The target is a PilZ domain-containing protein from Gammaproteobacteria, and the sequence shown may be only one domain of it. PilZ domains are best known for binding cyclic di-GMP, a bacterial signalling molecule. The binder is a nanobody, a single antibody domain that usually grips its target with three loops, CDR1 to CDR3. Everything here is computed, not measured: both the structures and the verdicts on binding come from a model's view of the interface.

Target sequence: MSAPHTQFEDTCEITGIDNDVTVTGEILQFREHEFITAMIDRSARVSLRWNDRAHVYVGTFGGVEFESPGPKAITGPKRLGGAR

Starting nanobody, the first parent sequence: QVQLQESGGGLVQAGESLRLSCAASGGTFSIKVMGWFRQAPGKEREFVASIRWSDGKTYAMDFVKGRFTISRDNSKNTLYLQMNSLKPEDTAVYYCAASLINFLFKGPEVYDYWGQGTQVTVSS

A model of the two together, with the target as the first chain:
Amino acid sequence: MSAPHTQFEDTCEITGIDNDVTVTGEILQFREHEFITAMIDRSARVSLRWNDRAHVYVGTFGGVEFESPGPKAITGPKRLGGAR
Amino acid sequence: QVQLQESGGGLVQAGESLRLSCAASGGTFSIKVMGWFRQAPGKEREFVASIRWSDGKTYAMDFVKGRFTISRDNSKNTLYLQMNSLKPEDTAVYYCAASLINFLFKGPEVYDYWGQGTQVTVSS
């Protein structure tokens, strides 16, 4: 496999640990293994930071601690000439 | 404007039950979550429980689980809190609140509308 550039979905699952609720967050900013900024319900902006021990992104908003595995990587067959 | 009005508070003995109600009126179709908060004298307002209006999913704090049940009646736009096995520590003003955000947050800052509160007093 020779796909040197990884693309990610523009959403991620975000789970409220306190309430055990999972929603889809719309990603605003993302840097793999560093941080995610995402919107919940197009109204709440949450910021999550990579936690090396837990291997998830974590943050707090609205009194709820959130975690996310981050966006899924987009993979597929090798493409010729396809650039971003 | 959404307006919220609580009722059902009162004085009860420890171990007894109360049912609180919150009637919502006005532009209620925009409400996504409703919940209950409480505030004892000298303490900060504290989240108790909430319910997501679209699917009825609930969340309640550990200190009330098994004792308090949040519910709703969509046909009347009414929120309820059934409080069983009441303790003196439950004495507080109970507030109904509503949020326009479709997620079960605990922070009062994400709730857009508030009732005036109803007093619950539990004596031993």
């Amino acid at each position: 496999m020779s796909a040197p550039h990884t693309q990610f979905e523009d959403t991620c699952e975000i789970t409220g640990i306190d309430n055990d609720v999972t929603v889809t967050g719309e990603i605003l900013q993302f840097r793999e293994h560093e941080f995610i900024t995402a919107m919940i319900d197009r109204s709440a902006r949450v910021s999550l930071r990579w936690n090396d021990r837990a291997h998830v992104y974590v943050g707090t908003f609205g009194g709820v601690e959130f975690e996310s595995p981050g966006p899924k990587a987009i993979t597929g067959p090798k493409r010729l000439g396809g650039a971003r | 404007q959404v307006q919220l009005q609580e009722s059902g508070g009162g004085l009860v003995q420890a171990g007894e039950s109360l049912r609180l109600s919150c009637a919502a009126s006005g532009g209620t179709f925009s409400i996504k979550v409703m919940g209950w908060f409480r505030q004892a004298p000298g303490k900060e307002r504290e989240f108790v429980a909430s319910i997501r209006w679209s699917d009825g999913k609930t969340y309640a704090m550990d200190f009330v689980k098994g004792r308090f049940t949040i519910s709703r009646d969509n046909s009347k736009n009414t929120l309820y809190l059934q409080m069983n096995s009441l303790k003196p520590e439950d004495t507080a003003v109970y507030y109904c609140a509503a949020s326009l955000i479709n997620f079960l947050f605990k922070g009062p800052e994400v709730y857009d509308y508030w009732g005036q509160g109803t007093q619950v007093t539990v004596s031993s």

Residues are numbered sequentially along each chain. The target site combines a nonpolar patch on strands (V21, V23, A44, F61, V64, F66) with loops carrying D18, N19, D41, G62 and G63. In the starting model, CDR3 does most of the work. Binder F103 and F105 cover the nonpolar patch, I101 rests on S43 and A44, and V110 sits against F61. K106 forms a salt bridge with D18 and hydrogen bonds with G62 and G63, while the backbones of N102, L104 and G107 bond to D41, N19 and G62. From CDR2, K57 leans on V21 and Y59 covers D18 and N19.

What happens if a CDR3 ring is swapped for a smaller nonpolar side chain, F105→L? The mutation is predicted to impair binding, so the parent sequence stays. F105 lies across target residues A44, F61, G62, V64 and F66; with L105, the model gives no dependable placement. Leucine is smaller and has no aromatic ring, so it may cover this patch less well in this background.

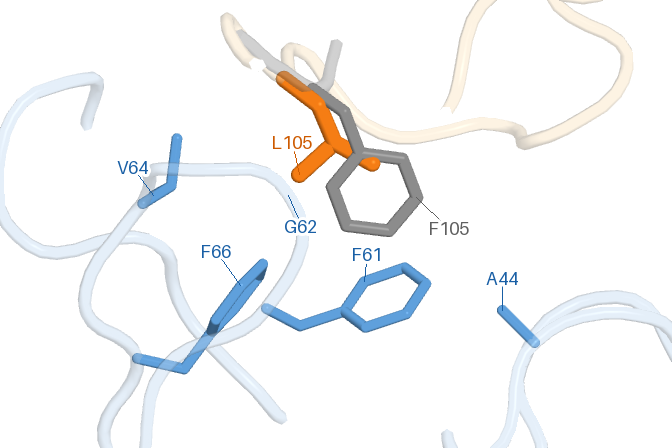
Close-up of F105→L, with the old side chain in gray, the new one in orange and target residues A44, F61, G62, V64 and F66 in blue. Here and below, any dashes link polar atoms that lie close in one sampled model; the description keeps to bonds found in a majority of the models.

Does the CDR2 position facing D18 and N19 need its aromatic ring, or will Y59→N do? Predicted binding is reduced, and the parent sequence is kept. Y59 rests against both target residues, whereas no contact of N59 can be read with confidence. Asparagine is much smaller, which probably leaves less surface to cover this loop.

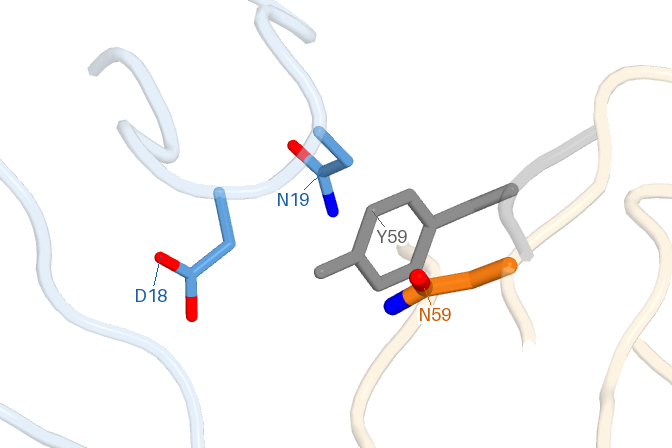
Close-up of Y59→N beside target residues D18 and N19.

Can F103, in the middle of CDR3, take on a hydroxyl group through F103→Y? The variant is predicted to destabilize the complex and is not carried forward. F103 sits among N19, V21, V23, V64 and F66 of the target, but the model is unsure where Y103 goes. A hydroxyl in largely nonpolar surroundings can be costly if it finds no hydrogen-bond partner, which may be the case here.

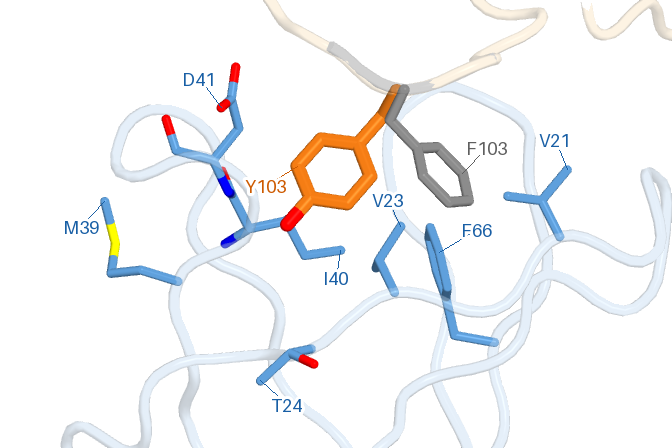
Close-up of F103→Y, laid onto the earlier design's pose, with target residues V21, V23, T24, M39, I40, D41 and F66.

What if three CDR3 contacts change at once, in F103→M/K106→H/V110→Y? This variant is predicted to impair binding, and the parent sequence remains. The mutations touch the nonpolar patch, the salt bridge to D18 and the contact with F61, and none of the new side chains is placed reliably. Losing lysine's long, charged chain may contribute, but the three effects can't be separated.

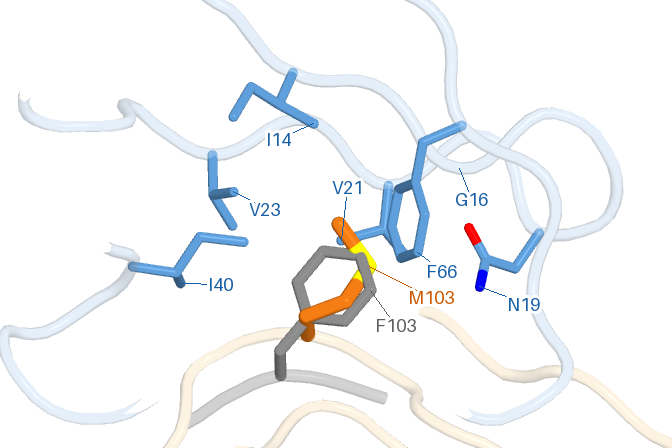
Close-up of F103→M from the triple variant, with target residues I14, G16, N19, V21, V23, I40 and F66.

How does tyrosine at 103 fare with a lysine nearby, in L100→K/F103→Y? The pair is predicted to stabilize the complex by a large margin and becomes the new parent sequence. The side chain of Y103 now hydrogen-bonds to N19 and to the backbone of G16 and V21, while still lying against N19, V21, V23, I40 and F66. Those polar bonds plausibly repay the cost of the hydroxyl. Position 100 only grazes D41 before and after, yet F103→Y alone did worse, so the gain belongs to the pair; L100→K is not tested alone.

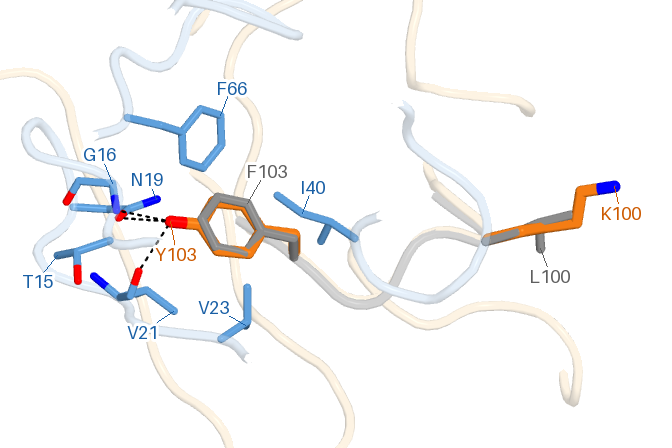
Close-up of L100→K/F103→Y, with target residues T15, G16, N19, V21, V23, I40 and F66.

Is there room for a larger side chain next door, with L104→F? Predicted binding is essentially unchanged, so the parent sequence stays. The backbone hydrogen bond to N19 survives, and the new ring reaches V21. That extra nonpolar contact is apparently too small to matter by itself.

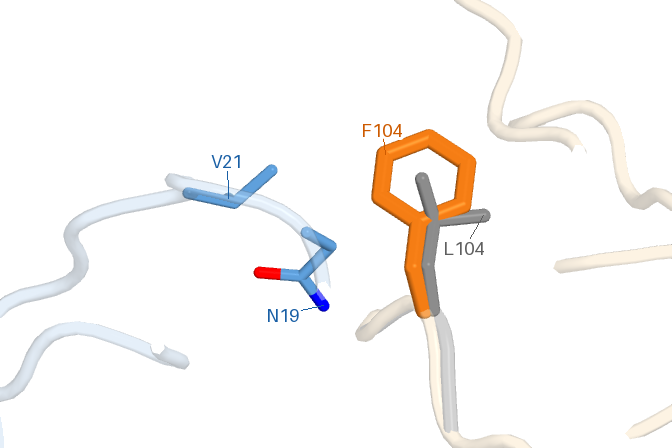
Close-up of L104→F, with target residues N19 and V21.

Does it help to remove a nearby positive charge as well, in R52→L/L104→F? Predicted binding again stays about level, and the parent sequence is retained. R52, in CDR2, only brushes V21, and L52 has no lasting contact. F104 lies against V21, but its backbone bond to N19 is gone, so one contact may simply offset the other.

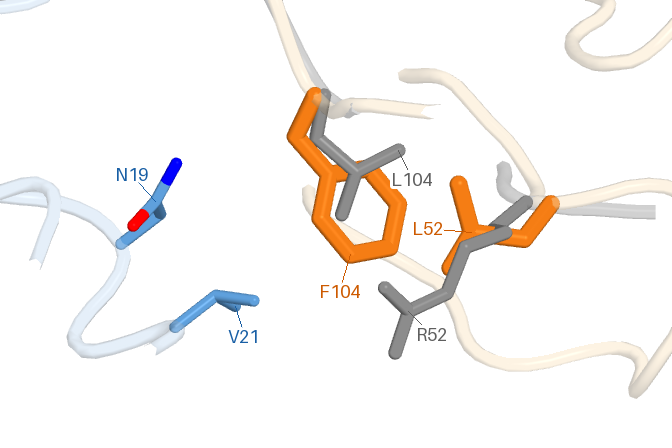
Close-up of R52→L/L104→F, with target residues N19 and V21.

Can a residue that doesn't touch the target matter, as S99→L asks at the start of CDR3? Predicted binding is improved, and this variant becomes the parent sequence. Neither S99 nor L99 has a steady target contact; the one recorded gain is V110 reaching G62. The larger, nonpolar leucine may help support the loop from within, though the contacts can't confirm it.

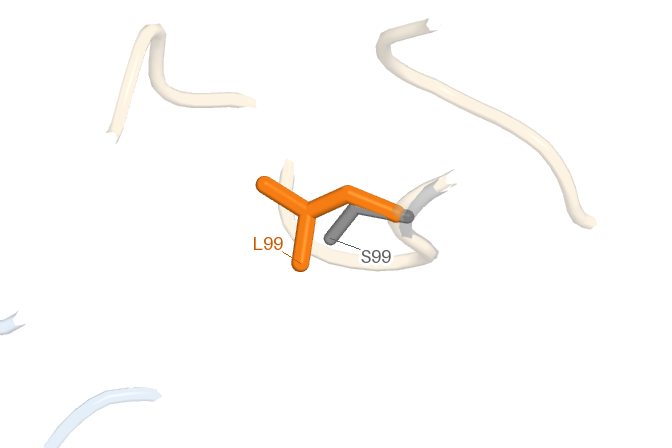
Close-up of S99→L, where no target residue is close enough to be drawn.

What if F104 is tried again, this time with a proline removed, in L104→F/P108→A? Predicted binding is unchanged to any meaningful degree, and the parent sequence holds. F104 keeps the backbone bond to N19 and adds V21, but K57 lets go of V21, so one nonpolar contact seems to replace another. Position 108 has no steady contact in either version.

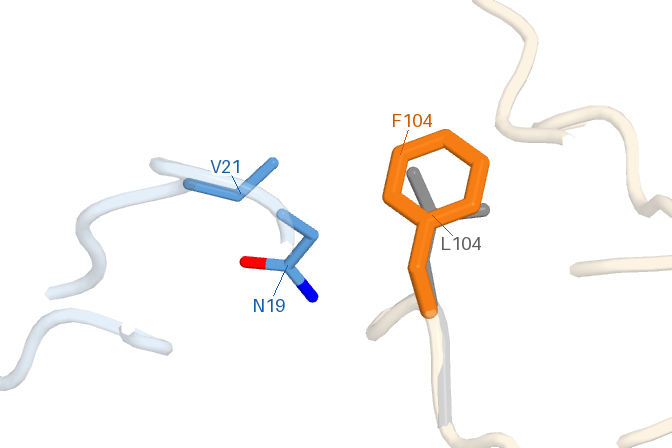
Close-up of L104→F from the double variant, with target residues N19 and V21.

Can the two neighbors trade sizes, with a CDR1 change alongside, in F29→S/L104→F/F105→L? Predicted binding comes out about the same, so the parent sequence is kept. F104 covers V21 but loses its bond to N19; L105 still covers F61, G62, V64 and F66, and K106 gains V64. Against that, K57 leaves V21, Y59 loses a hydrogen bond to the backbone of D18 and I101 leaves S43. Gains and losses may roughly cancel; position 29 touches nothing on the target either way.

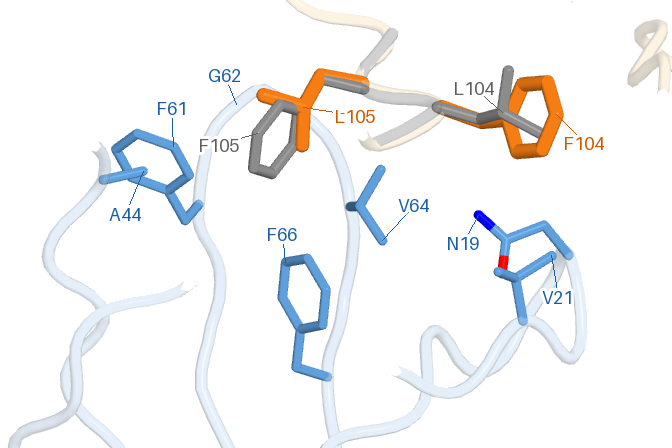
Close-up of L104→F/F105→L from the triple variant, with target residues N19, V21, A44, F61, G62, V64 and F66.

Would a large aromatic side chain suit the spot by D41, as in N102→Y? This mutation is predicted to destabilize the complex severely, and the parent sequence stands. N102 bonds to D41 through its backbone and rests against it, while Y102 has no trustworthy placement. Tyrosine's bulk may be hard to fit where the backbone sits so close to the target.

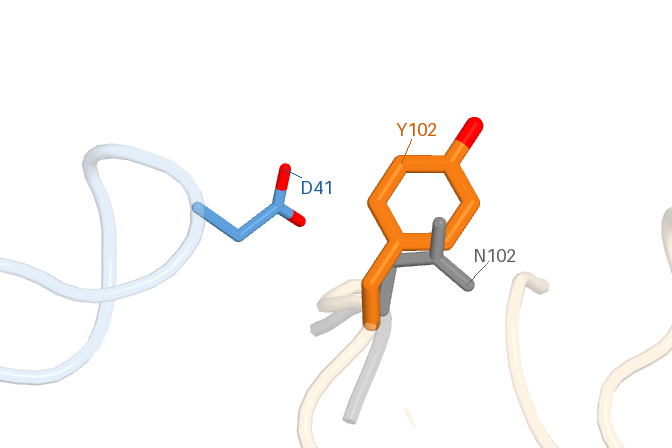
Close-up of N102→Y, laid onto the earlier design's pose, with target residue D41.

Does the far end of CDR3 need a nonpolar side chain, or is V110→S enough? Predicted binding is sharply reduced, and the mutation is dropped. V110 sits against F61 and G62, and the model can't place S110 there with confidence. Serine is smaller and polar, a likely poor substitute beside a phenylalanine.

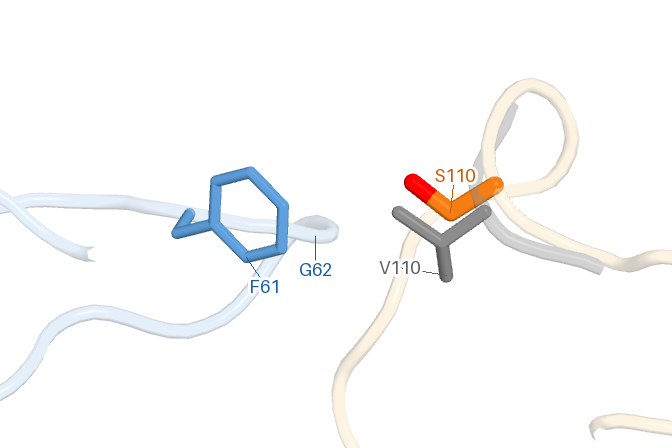
Close-up of V110→S, laid onto the earlier design's pose, with target residues F61 and G62.

What if the size trade at 104 and 105 is paired with a CDR2 change instead, in R52→L/L104→F/F105→L? Predicted binding is improved, and the variant becomes the parent sequence. F104 covers V21, L105 keeps F61, V64 and F66, and K106 gains V64. The same contacts disappear as in the earlier trade: F104's bond to N19, K57 on V21, Y59's bond to D18 and I101 on S43. The contacts therefore don't explain why this version does better, and the credit stays with the combination.

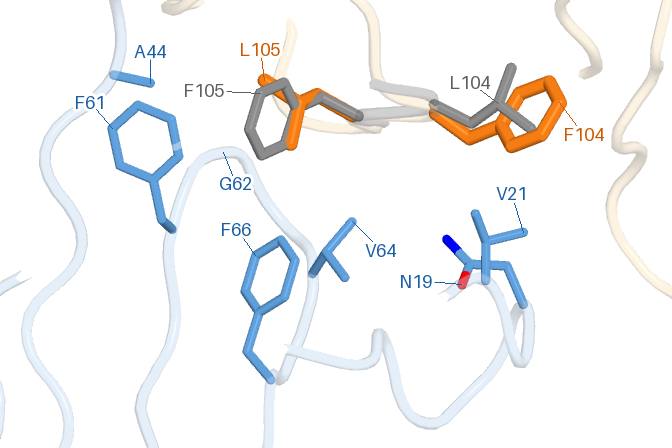
Close-up of L104→F/F105→L from the triple variant, with target residues N19, V21, A44, F61, G62, V64 and F66.

How much of the isoleucine near A44 and F61 is needed, if I101→A trims it to a methyl group? The mutation is predicted to impair binding badly, so the parent sequence stays. I101 covers both target residues; A101 merely skims D41. K57 and Y103 pick up new contacts, but K32's salt bridge with D41, N102's backbone bond to D41 and Y103's bond to G16 vanish. The small alanine probably leaves the nonpolar surface poorly filled.

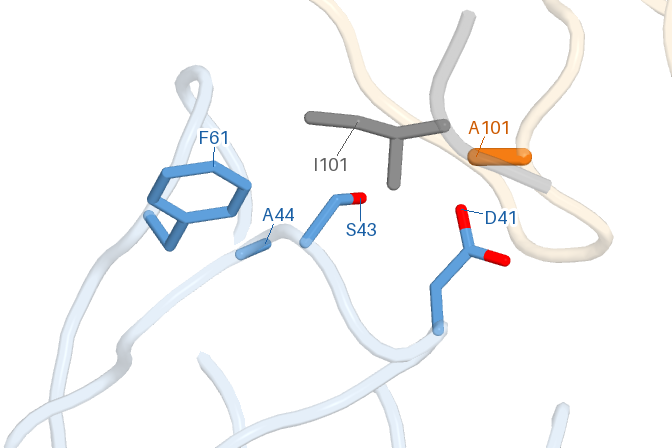
Close-up of I101→A, with target residues D41, S43, A44 and F61.

Can the loop take three more polar side chains, in N102→K/G107→T/E109→S? The variant is predicted to destabilize the complex strongly and goes no further. N102 and G107 supply backbone bonds to D41 and G62, and E109 lies at the edge of G62 and G63; none of the replacements is placed reliably. Added bulk at 107 is one possible problem, but the trial can't assign blame.

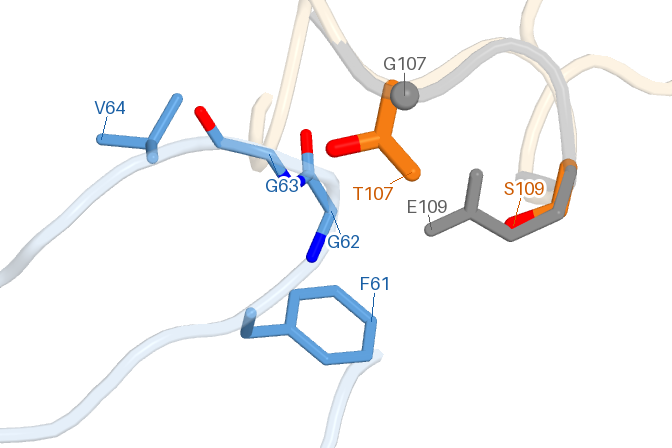
Close-up of G107→T/E109→S from the triple variant, laid onto the earlier design's pose, with target residues F61, G62, G63 and V64.

Is the hydroxyl at 103 still useful in this background, or can Y103→F remove it? Predicted binding falls steeply, and the parent sequence keeps its tyrosine. F103 still covers G16, V21, V23, I40 and F66, but the side-chain hydrogen bonds to N19, G16 and V21 are gone, as is K32's salt bridge with D41. Phenylalanine can't replace those polar bonds, which probably accounts for much of the loss.

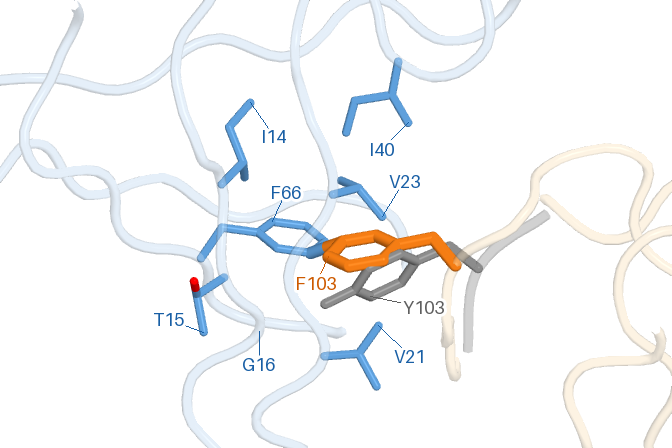
Close-up of Y103→F, with target residues I14, T15, G16, V21, V23, I40 and F66.

Will the glycine facing G62 accept just one methyl group, G107→A? The mutation is predicted to impair binding severely and is left out. Oddly, A107 keeps the backbone bonds to G62 and even gains contact with it. The listed contacts don't explain the drop, though slight crowding is possible.

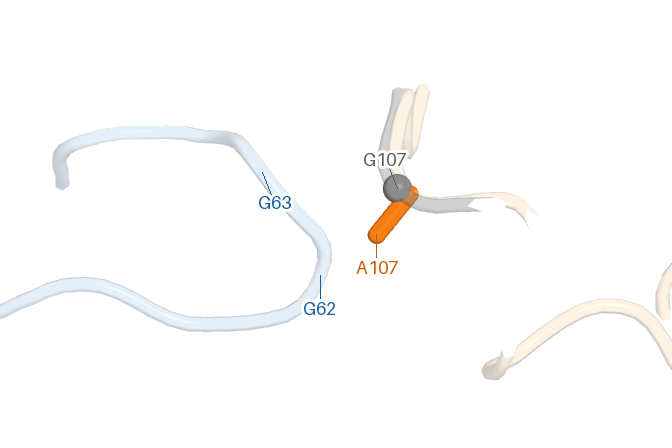
Close-up of G107→A, with target residues G62 and G63.

Could a small polar side chain serve at 101, with I101→S? Predicted binding is greatly reduced, and the parent sequence is unchanged. I101's contacts with A44 and F61 give way to a placement the model doesn't trust. Serine offers little nonpolar surface, a likely handicap here.

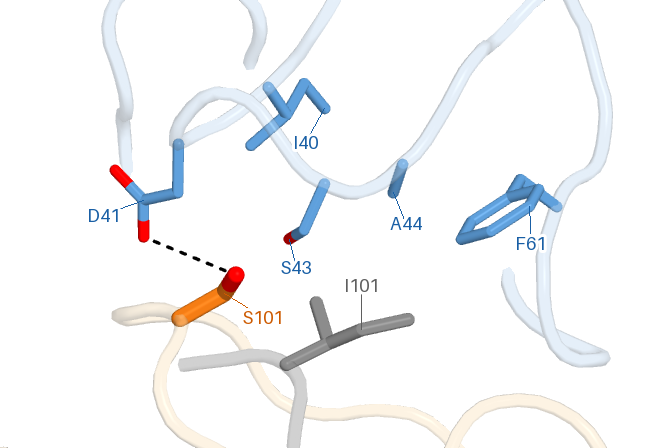
Close-up of I101→S, with target residues I40, D41, S43, A44 and F61.

And what of a long, charged side chain at the glycine, G107→K? It is predicted to destabilize the complex by a wide margin, so the parent sequence remains. G107 pairs with G62 backbone to backbone, and no reliable position emerges for K107. A long side chain may not fit so close to the target.

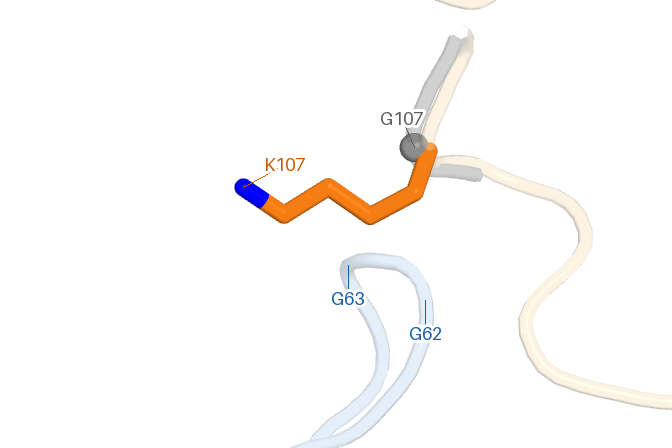
Close-up of G107→K, laid onto the earlier design's pose, with target residues G62 and G63.

The best design overall is therefore the R52→L/L104→F/F105→L variant, which also carries L100→K, F103→Y and S99→L. Its predicted binding is far better than the starting nanobody's.

Final sequence: QVQLQESGGGLVQAGESLRLSCAASGGTFSIKVMGWFRQAPGKEREFVASILWSDGKTYAMDFVKGRFTISRDNSKNTLYLQMNSLKPEDTAVYYCAALKINYFLKGPEVYDYWGQGTQVTVSS

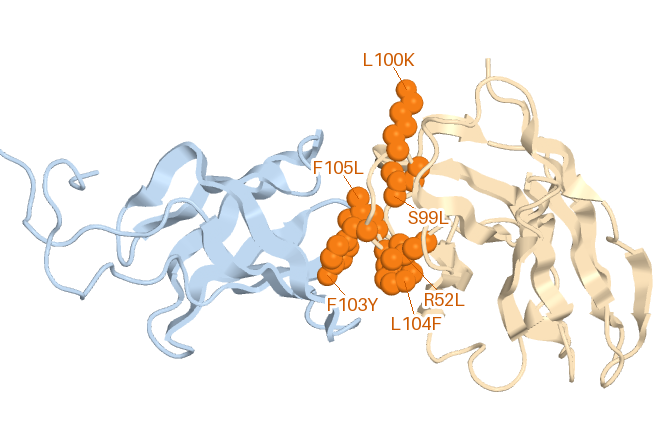
The whole final complex, with the target in pale blue, the binder in pale orange and the side chains that differ from the start as orange spheres.

What does this target want from a binder? The predictions favor a CDR3 that covers the nonpolar strands while bonding to the loops at their edge. Position 103 favors tyrosine, which offers both a ring and hydrogen bonds, but only with K100 present; alone in the starting sequence it did worse. Position 101 favors a bulky nonpolar side chain, since alanine and serine both cost dearly, and V110 likewise looks better than serine.

Glycine is favored at 107, where even alanine hurts, and N102 is best left alone, with tyrosine clearly unfavorable. Y59 outdoes asparagine over D18 and N19. K106 suits acidic D18, although it was changed only alongside other residues. Phenylalanine at 104 is tolerated, while leucine at 105 depends on its company: worse alone at the start, but part of an improved combination later. L99 helps without touching the target.

What to avoid, then, is small or polar side chains over A44 and F61, and any side chain at all on the glycine facing G62. Mutations are also best judged in context, because the same one can fail alone and succeed with a partner.